A phenylalanine on one of the target's helices stands out at this binding site, with side chains of the starting nanobody gathered around its ring. The target is a gamma-butyrobetaine hydroxylase-like N-terminal domain-containing protein from Acinetobacter, possibly just one domain of it.

Target sequence: MQVKPSDIQFDTEHNLIHFVWENEKTVTLSHDQLRQSCPCAFCRYNKIKKLPVTLVEHVHVVELNSQGYGAQICFSDGHDKGIFPWIYIKNMS

Starting nanobody (VHH): QVQLVESGGGLVQPGGSLRLSCAASGRTFSKHDMNWVRQPPGKGLEWVSGIKDDGSRTVYADSVEGRFTIIRDNDKKMVYLQMTSLKTEDTAVYYCAKDVYYGYDGEVYVDSEGQGTQVTVSS

This is the structural model for those sequences.
Amino acid sequence: MQVKPSDIQFDTEHNLIHFVWENEKTVTLSHDQLRQSCPCAFCRYNKIKKLPVTLVEHVHVVELNSQGYGAQICFSDGHDKGIFPWIYIKNMS
Amino acid sequence: QVQLVESGGGLVQPGGSLRLSCAASGRTFSKHDMNWVRQPPGKGLEWVSGIKDDGSRTVYADSVEGRFTIIRDNDKKMVYLQMTSLKTEDTAVYYCAKDVYYGYDGEVYVDSEGQGTQVTVSS
Repeated sequence: MQVKPSDIQFDTEHNLIHFVWENEKTVTLSHDQLRQSCPCAFCRYNKIKKLPVTLVEHVHVVELNSQGYGAQICFSDGHDKGIFPWIYIKNMS
Repeated sequence: QVQLVESGGGLVQPGGSLRLSCAASGRTFSKHDMNWVRQPPGKGLEWVSGIKDDGSRTVYADSVEGRFTIIRDNDKKMVYLQMTSLKTEDTAVYYCAKDVYYGYDGEVYVDSEGQGTQVTVSS
């Protein structure tokens, strides 16, 4: 069972996303940090094999869709297969 | 939603072959990457293989590369795992899954799975 953040704030001035859990530390991540850490099987495979996760130099989040256990995050390089579990995001900082 | 039913497991001798099938239902099957994962006796899940939604790329765990082949048929909503040169270490319950994710410590989790199909490799 994964606790959803109480708020997700897009800091467009600094190109950051703040994932807020009430009474806990906020996890703050850049768009490129999220893209490089995509937990889908293909992105994980690429990282393990030391292959590029993406060929696009600077990626930004285009869409974030909350799901039950995490967020589907869609990126400007066209990658939309990443579902980031809330606990996974929480442990990324 | 996608429902998944695995079949094709059995008892085989080392060096043998099996073909696992995964029948999917739901309108969105062709929009999902698909995976096989397995759970060896007394162990956690381990990822085996993945295939892109359009079938354009397949990837394999080092332990099965060269021996297993993942195949999909989007018209029939099927995923297959052709296994050859089976070893006793391949003994596990095999599951197909659309969503595979990794915990902080690299543990494998699946969001949707069927009941699995047992593969036992034993002389």

All structures and binding effects here are computed, not measured. Numbering runs sequentially along each chain and follows no antibody scheme.

That phenylalanine is Phe42, and the binder meets it with Asp33, Lys52, Arg57 and Val59. Binder Asp53 and Asp62 form salt bridges with target Lys81 and Lys49, respectively. Each step modifies the reference, meaning the best design so far, and is compared with it.

## Step 1: Y101D

Carrying Y101D in CDR3, the modelled complex appears far more stable than the starting one. Tyr101 only rests against target Tyr69. Asp101 hydrogen-bonds to Tyr69 and to the backbone of target Ile83, and fits against both residues as well as Pro39 and Gly82. Elsewhere, binder Asp99 gains contact with Ile83, and binder Tyr109 with target Tyr69 and Pro85.

A short hydrogen-bond acceptor probably suits these target loops and lets the rest of CDR3 settle closer. This variant becomes the reference.

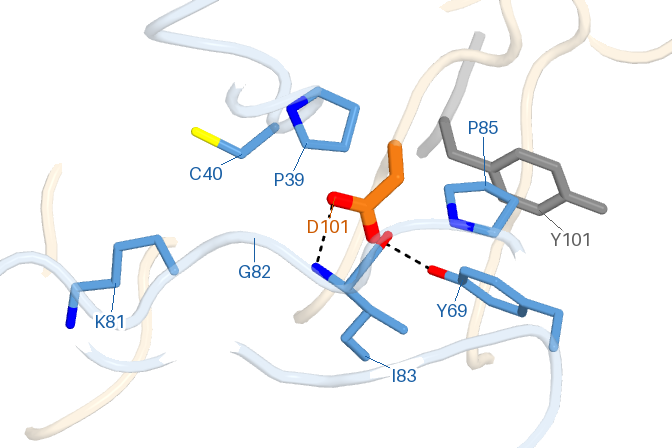
Y101D among target Pro39, Tyr69, Gly82 and Ile83, with the old side chain gray, the new one orange and target residues blue. Only one of the repeated predictions is pictured each time, with dashes for its possible hydrogen bonds; some don't hold up in repeat predictions, and the text doesn't count them.

## Step 2: D99I and G103V

The predicted effect of D99I with G103V, both in CDR3, is strongly detrimental to affinity. Ile99 touches target Ile83 just as the aspartate does. Gly103 only grazes target Arg44 and Tyr88, whereas Val103 meets Pro85, and binder Asp101 loses contact with target Pro39. A branched side chain in place of glycine may distort the loop, but the effects of the two substitutions cannot be separated. Neither is kept.

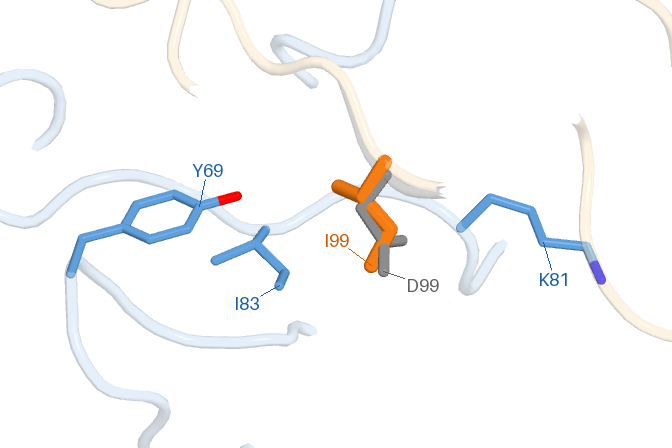
D99I beside target Tyr69, Lys81 and Ile83.

## Step 3: V59W

The model estimates that V59W, at the end of CDR2, greatly diminishes binding. Val59 lies against Phe42 and Tyr45 on the target helix. The variant cannot be placed reliably, so its contacts are unknown, but an indole may be too large for a space that valine fits. Valine stays.

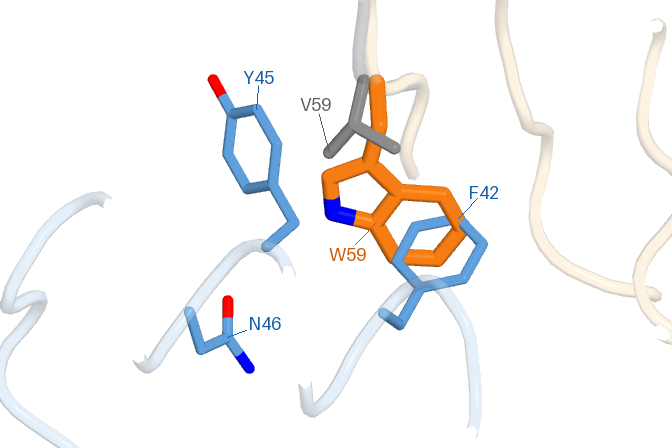
V59W laid onto the reference pose, with target Phe42, Tyr45 and Asn46.

## Step 4: D101M

Modelling D101M suggests poorer binding to the target. Met101 still touches target Pro39, Gly82 and Ile83 and adds Cys40, but the aspartate's hydrogen bonds disappear. Target Tyr69 also loses contact with both this position and binder Tyr109. Nonpolar packing seems an inadequate replacement for the polar interactions, and Asp101 is retained.

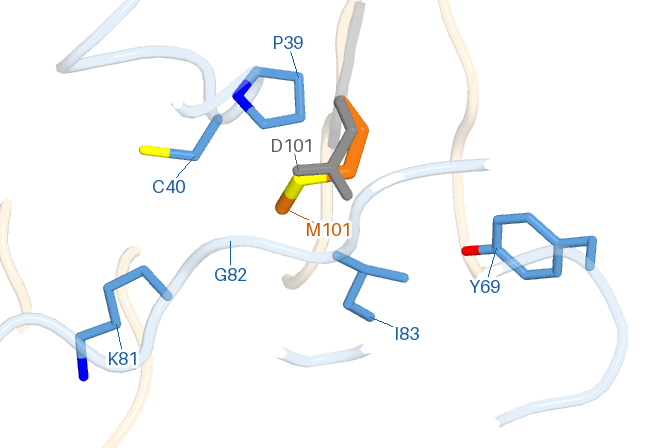
D101M with target Pro39, Cys40, Tyr69, Gly82 and Ile83.

## Step 5: Y102F and Y104D

In simulations of the complex, the variant with Y102F and Y104D is predicted to bind more favorably than the reference. Phe102 does what the tyrosine does, lying against target Ala41 and Arg44 and making a main-chain hydrogen bond with Pro39, so the hydroxyl looks dispensable. Farther along CDR3, Tyr104 touches target Asn91, while Asp104 touches Tyr88 instead.

These modest changes do not clearly explain the gain, and either substitution could be responsible. Both pass into the new reference.

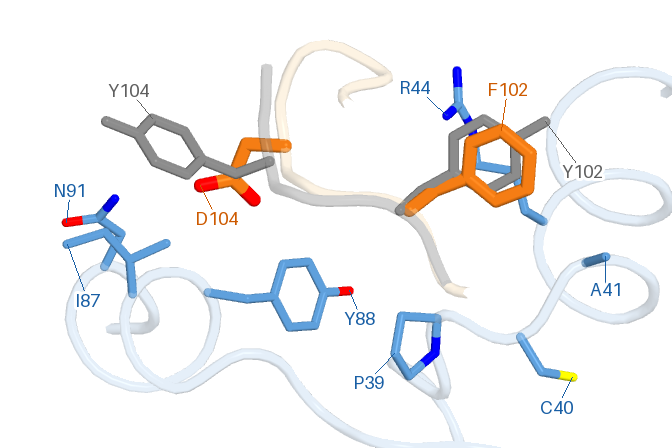
Y102F and Y104D with target Pro39, Ala41, Arg44, Tyr88 and Asn91.

## Step 6: D101F

Variant D101F leads to a large predicted loss of affinity. In the current reference, Asp101 hydrogen-bonds to the backbone of target Cys40 as well as to Tyr69 and the Ile83 backbone. Phe101 merely leans on Tyr69 and Ile83. Binder Val100 loses its main-chain hydrogen bond with target Ala41, and binder Tyr109 leaves Tyr69 and Pro85. A rigid ring here apparently unseats neighboring parts of CDR3, and the substitution is dropped.

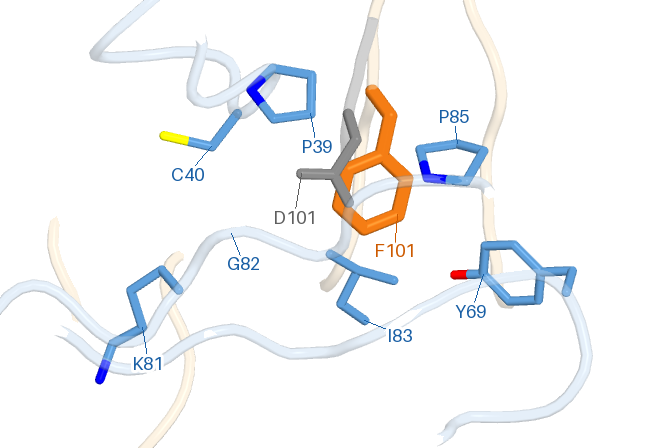
D101F amid target Cys40, Tyr69, Ile83 and Pro85.

## Step 7: D104N

With D104N, the computed complex appears about as stable as the reference. Asparagine rests on target Tyr88 as aspartate does, although binder Asp101 loses contact with target Gly82. Because the amide has nearly the shape of the carboxylate, the comparison suggests that position 104 does not need a negative charge. The reference keeps Asp104.

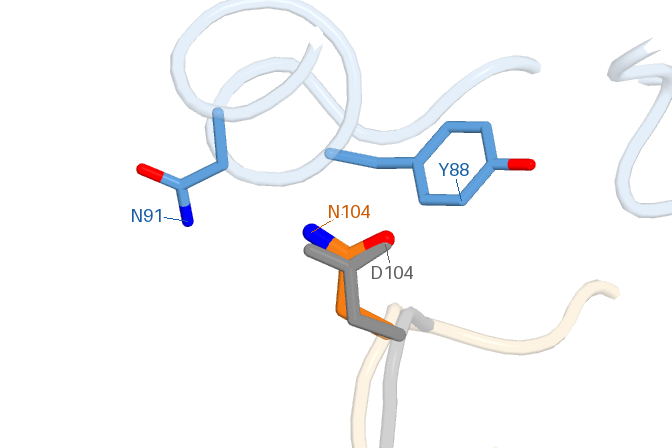
D104N next to target Tyr88 and Asn91.

## Step 8: D101V

The expected effect of D101V on affinity is severely detrimental. Valine contacts target Pro39, Cys40, Tyr69, Ile83 and Pro85, but its side chain cannot reproduce the aspartate's hydrogen bonds. Binder Asp99 comes away from Ile83, while Asp104 gains a hydrogen bond to target Asn91. Valine is close to aspartate in size, so compactness alone seems insufficient here. The reference stands.

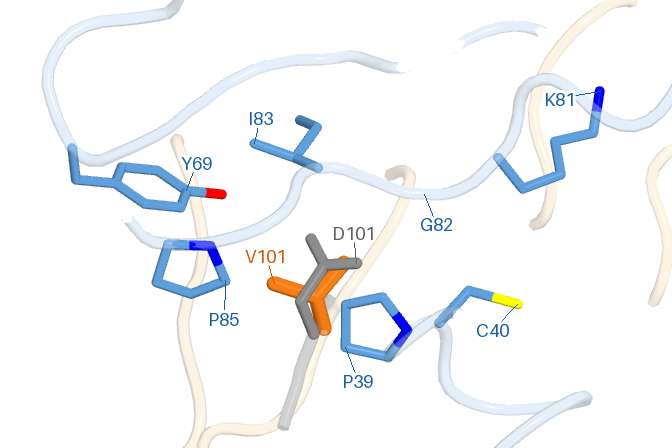
D101V surrounded by target Pro39, Cys40, Tyr69, Ile83 and Pro85.

## Step 9: D33S and D101W

By the model's estimate, D33S with D101W sharply weakens binding. In the reference, Asp33 of CDR1 lies against target Phe42 and Lys81, and Asp101 bonds to the target loops. The variant has no dependable pose. Tryptophan removes the carboxylate at 101, which could be enough to explain the result, though Ser33 may contribute. Both are discarded.

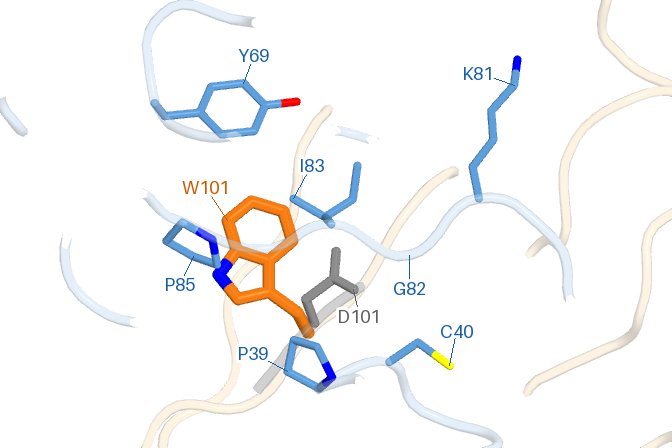
D101W with target Pro39, Cys40, Tyr69 and Ile83.

## Step 10: D33G and Y109S

Evaluating D33G with Y109S suggests much poorer binding in the model. Glycine removes the side chain that meets target Phe42 and Lys81, and serine removes the CDR3 ring that covers target Tyr69 and Pro85. Where this variant would sit is uncertain. Lost packing at either patch is a plausible cause, and neither substitution is carried forward.

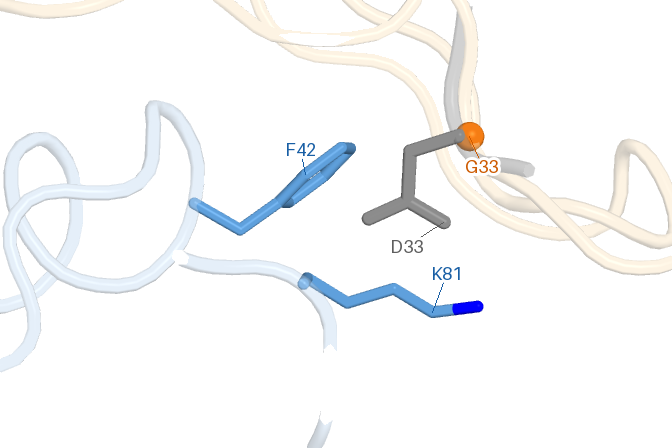
D33G laid onto the reference pose, beside target Phe42 and Lys81.

## Step 11: D101I

In simulation, the D101I variant is predicted to bind far less favorably than the reference. No trustworthy arrangement of the complex emerges, so the explanation rests on chemistry. Like valine, isoleucine branches close to the backbone and offers no acceptor for target Tyr69 or the main chain of Cys40 and Ile83. Aspartate remains.

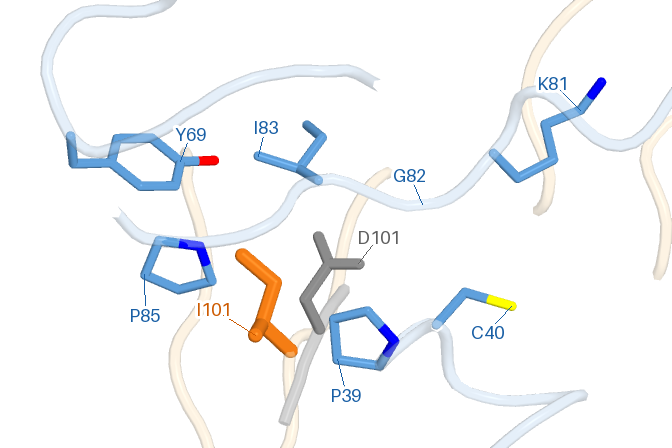
D101I near target Cys40, Tyr69, Gly82 and Ile83.

## Step 12: H32Y and D99I

Combining H32Y and D99I gives a predicted loss of affinity. In CDR1, His32 only brushes target Lys81, and Tyr32 finds no lasting partner. Ile99 preserves the contact with target Ile83, and binder Asp104 gains a hydrogen bond to target Asn91.

The contacts do not account for the decline. D99I also appears in step 2, which casts suspicion on it without isolating it. The pair is set aside.

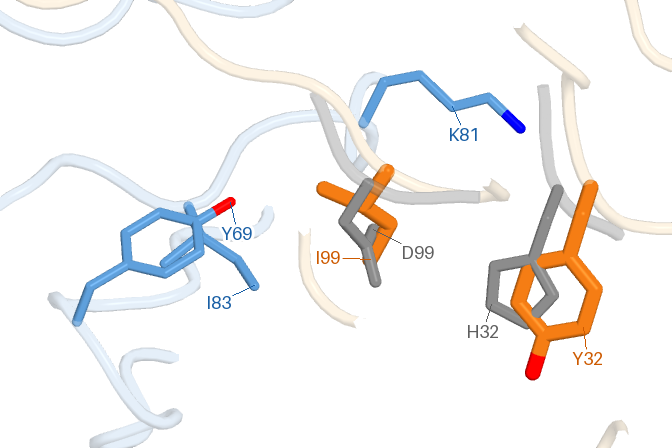
H32Y and D99I with target Tyr69, Lys81 and Ile83.

## Step 13: D111Y

Carrying D111Y, near the end of CDR3, the modelled complex looks roughly as stable as the reference. Asp111 hardly reaches target Tyr69, whereas Tyr111 spreads over Gln67, Gly68, Tyr69 and Ile83 and hydrogen-bonds to Gln67. A broader footprint therefore need not improve predicted binding, perhaps because ordering and desolvating the new side chain offsets its contacts. Asp111 stays.

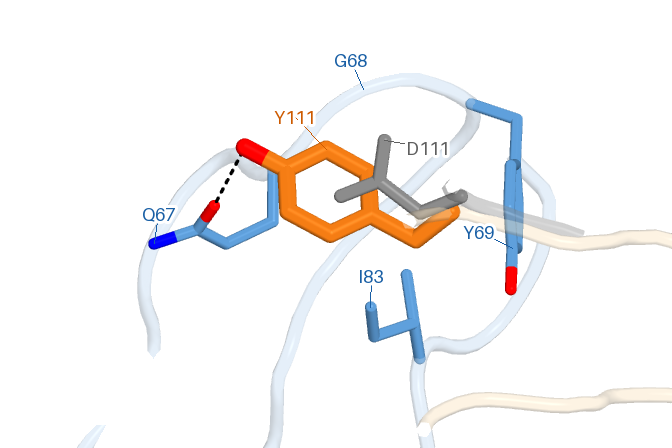
D111Y with target Gln67, Gly68, Tyr69 and Ile83.

## Step 14: I51Q

No appreciable effect on affinity is expected from I51Q. At this position at the start of CDR2, isoleucine and glutamine alike only skim target Phe42. Binder Asp33 loses contact with Phe42, and Asp101 with target Gly82, at no evident cost. Position 51 seems peripheral to the interface, and the reference is unchanged.

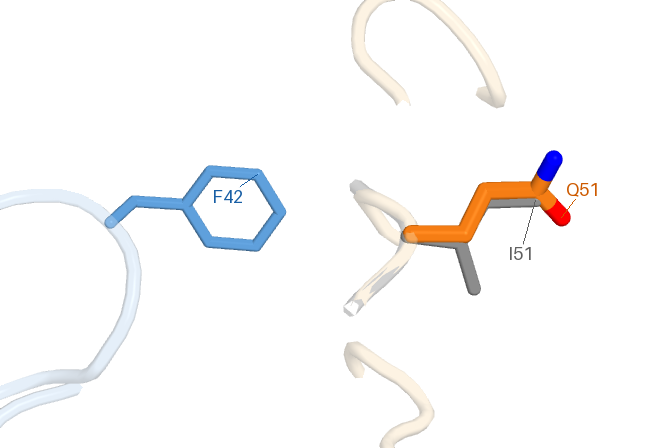
I51Q near target Phe42.

## Step 15: V59F and V100I

The model estimates that V59F with V100I reduces binding drastically. Binder Val59 normally sits against target Phe42 and Tyr45, while Val100 pairs its backbone with that of target Ala41. The variant's placement is unresolved. Crowding by an aromatic ring at 59 would agree with V59W, but a larger residue at 100 could also disturb the backbone pairing. Both valines are retained.

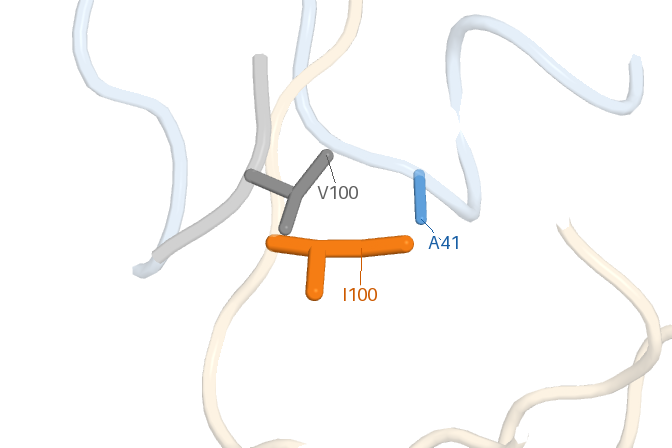
V100I beside target Ala41.

## Step 16: G103R

Calculations on G103R point to far poorer predicted binding to the target. Gly103 makes only glancing contact with target Arg44 and Tyr88, and the arginine variant yields no reliable geometry. Glycine may matter for the room it leaves or the backbone angles it permits, and either reading also fits the Val103 variant of step 2. A residue can thus be important while touching very little. Glycine is kept.

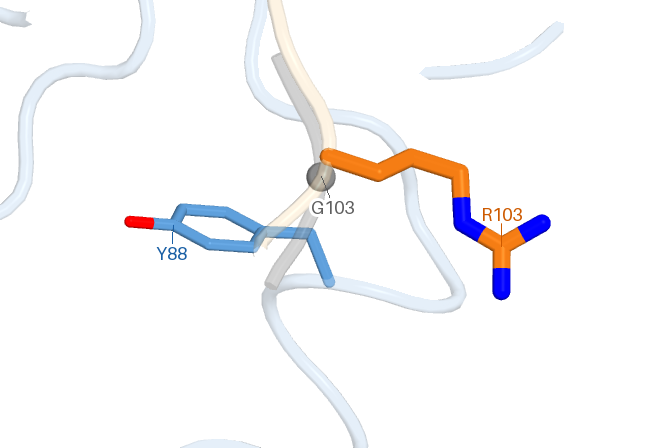
G103R next to target Tyr88.

## Step 17: D101L

In the simulated complex, the D101L variant is expected to bind much less favorably than the reference. Its contacts cannot be assigned with confidence. Leucine branches at the same carbon as aspartate but ends in methyl groups, which again implicates the missing hydrogen bonds to target Cys40, Tyr69 and Ile83. The substitution is not adopted.

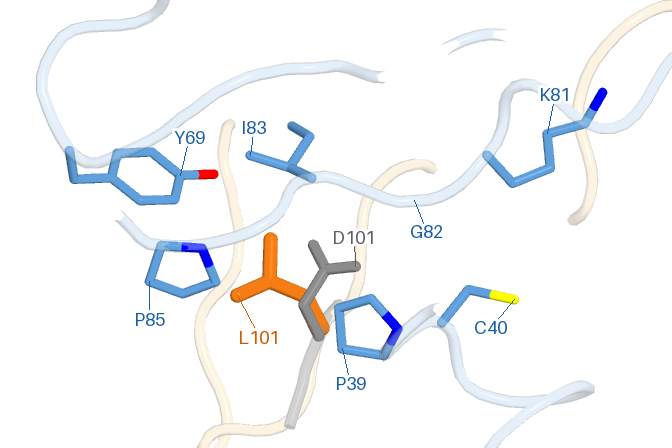
D101L among target Pro39, Cys40, Tyr69 and Ile83.

## Step 18: Y109Q

Variant Y109Q brings a steep drop in predicted affinity. Binder Tyr109 lies against target Tyr69 and Pro85, and with glutamine there the model settles on no clear binding mode. Aromatic rings pair well with other aromatics and with proline, and a flexible amide probably cannot supply the same surface. This single substitution isolates the value of Tyr109, which stays.

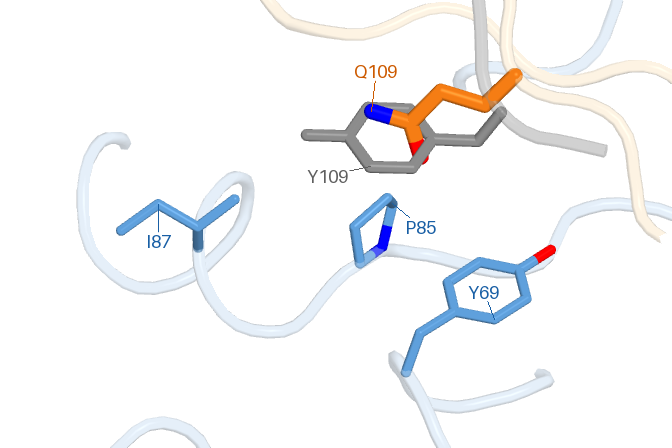
Y109Q with target Tyr69, Pro85 and Ile87.

## Step 19: G50A and Y109K

With G50A and Y109K, the computed complex appears far less stable than the reference. Gly50, at the edge of CDR2, scarcely meets target Phe42, while Tyr109 covers target Tyr69 and Pro85. The variant's structure is too uncertain to interpret. Trading the ring for a charged chain is a likely cause given step 18, although alanine's added methyl may also matter. Neither is kept.

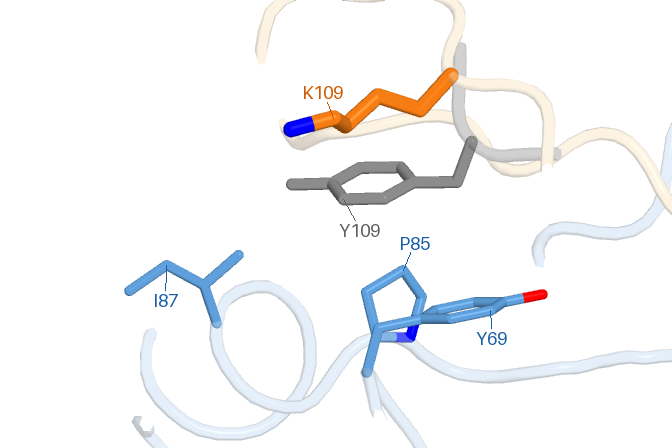
Y109K beside target Tyr69, Pro85 and Ile87.

## The resulting design

The best design overall is the reference set in step 5. It carries Y101D, Y102F and Y104D and is predicted to bind far better than the starting nanobody.

Final sequence: QVQLVESGGGLVQPGGSLRLSCAASGRTFSKHDMNWVRQPPGKGLEWVSGIKDDGSRTVYADSVEGRFTIIRDNDKKMVYLQMTSLKTEDTAVYYCAKDVDFGDDGEVYVDSEGQGTQVTVSS

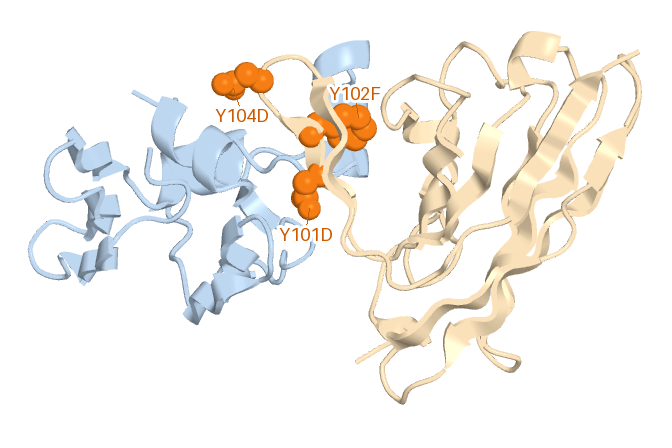
The whole final complex, with the target pale blue, the binder pale orange and the side chains from Y101D, Y102F and Y104D as orange spheres.

## What this target wants from a binder

Above all, the predictions favor aspartate at binder position 101, where a short acceptor reaches target Tyr69 and the backbone of Cys40 and Ile83. On either side, binder Val100 and Phe102 make main-chain hydrogen bonds with target Ala41 and Pro39, respectively. The predictions also favor glycine at 103, a tyrosine ring at 109 against target Tyr69 and Pro85, and a compact valine at 59 against target Phe42 and Tyr45. Phe102 and Asp104 are favored as a pair, with asparagine serving about equally at 104.

The rest of the modelled interface includes binder Asp33, Lys52 and Arg57 around target Phe42, binder Trp47 on target Ala41 and Tyr45, and the salt bridges from binder Asp53 and Asp62. None of these is varied alone, so their individual worth is unknown. Glutamine at 51 and tyrosine at 111 are tolerated without predicted benefit.

The predictions argue against hydrophobic or aromatic residues at 101, large rings at 59, bulk at 103 and loss of the ring at 109.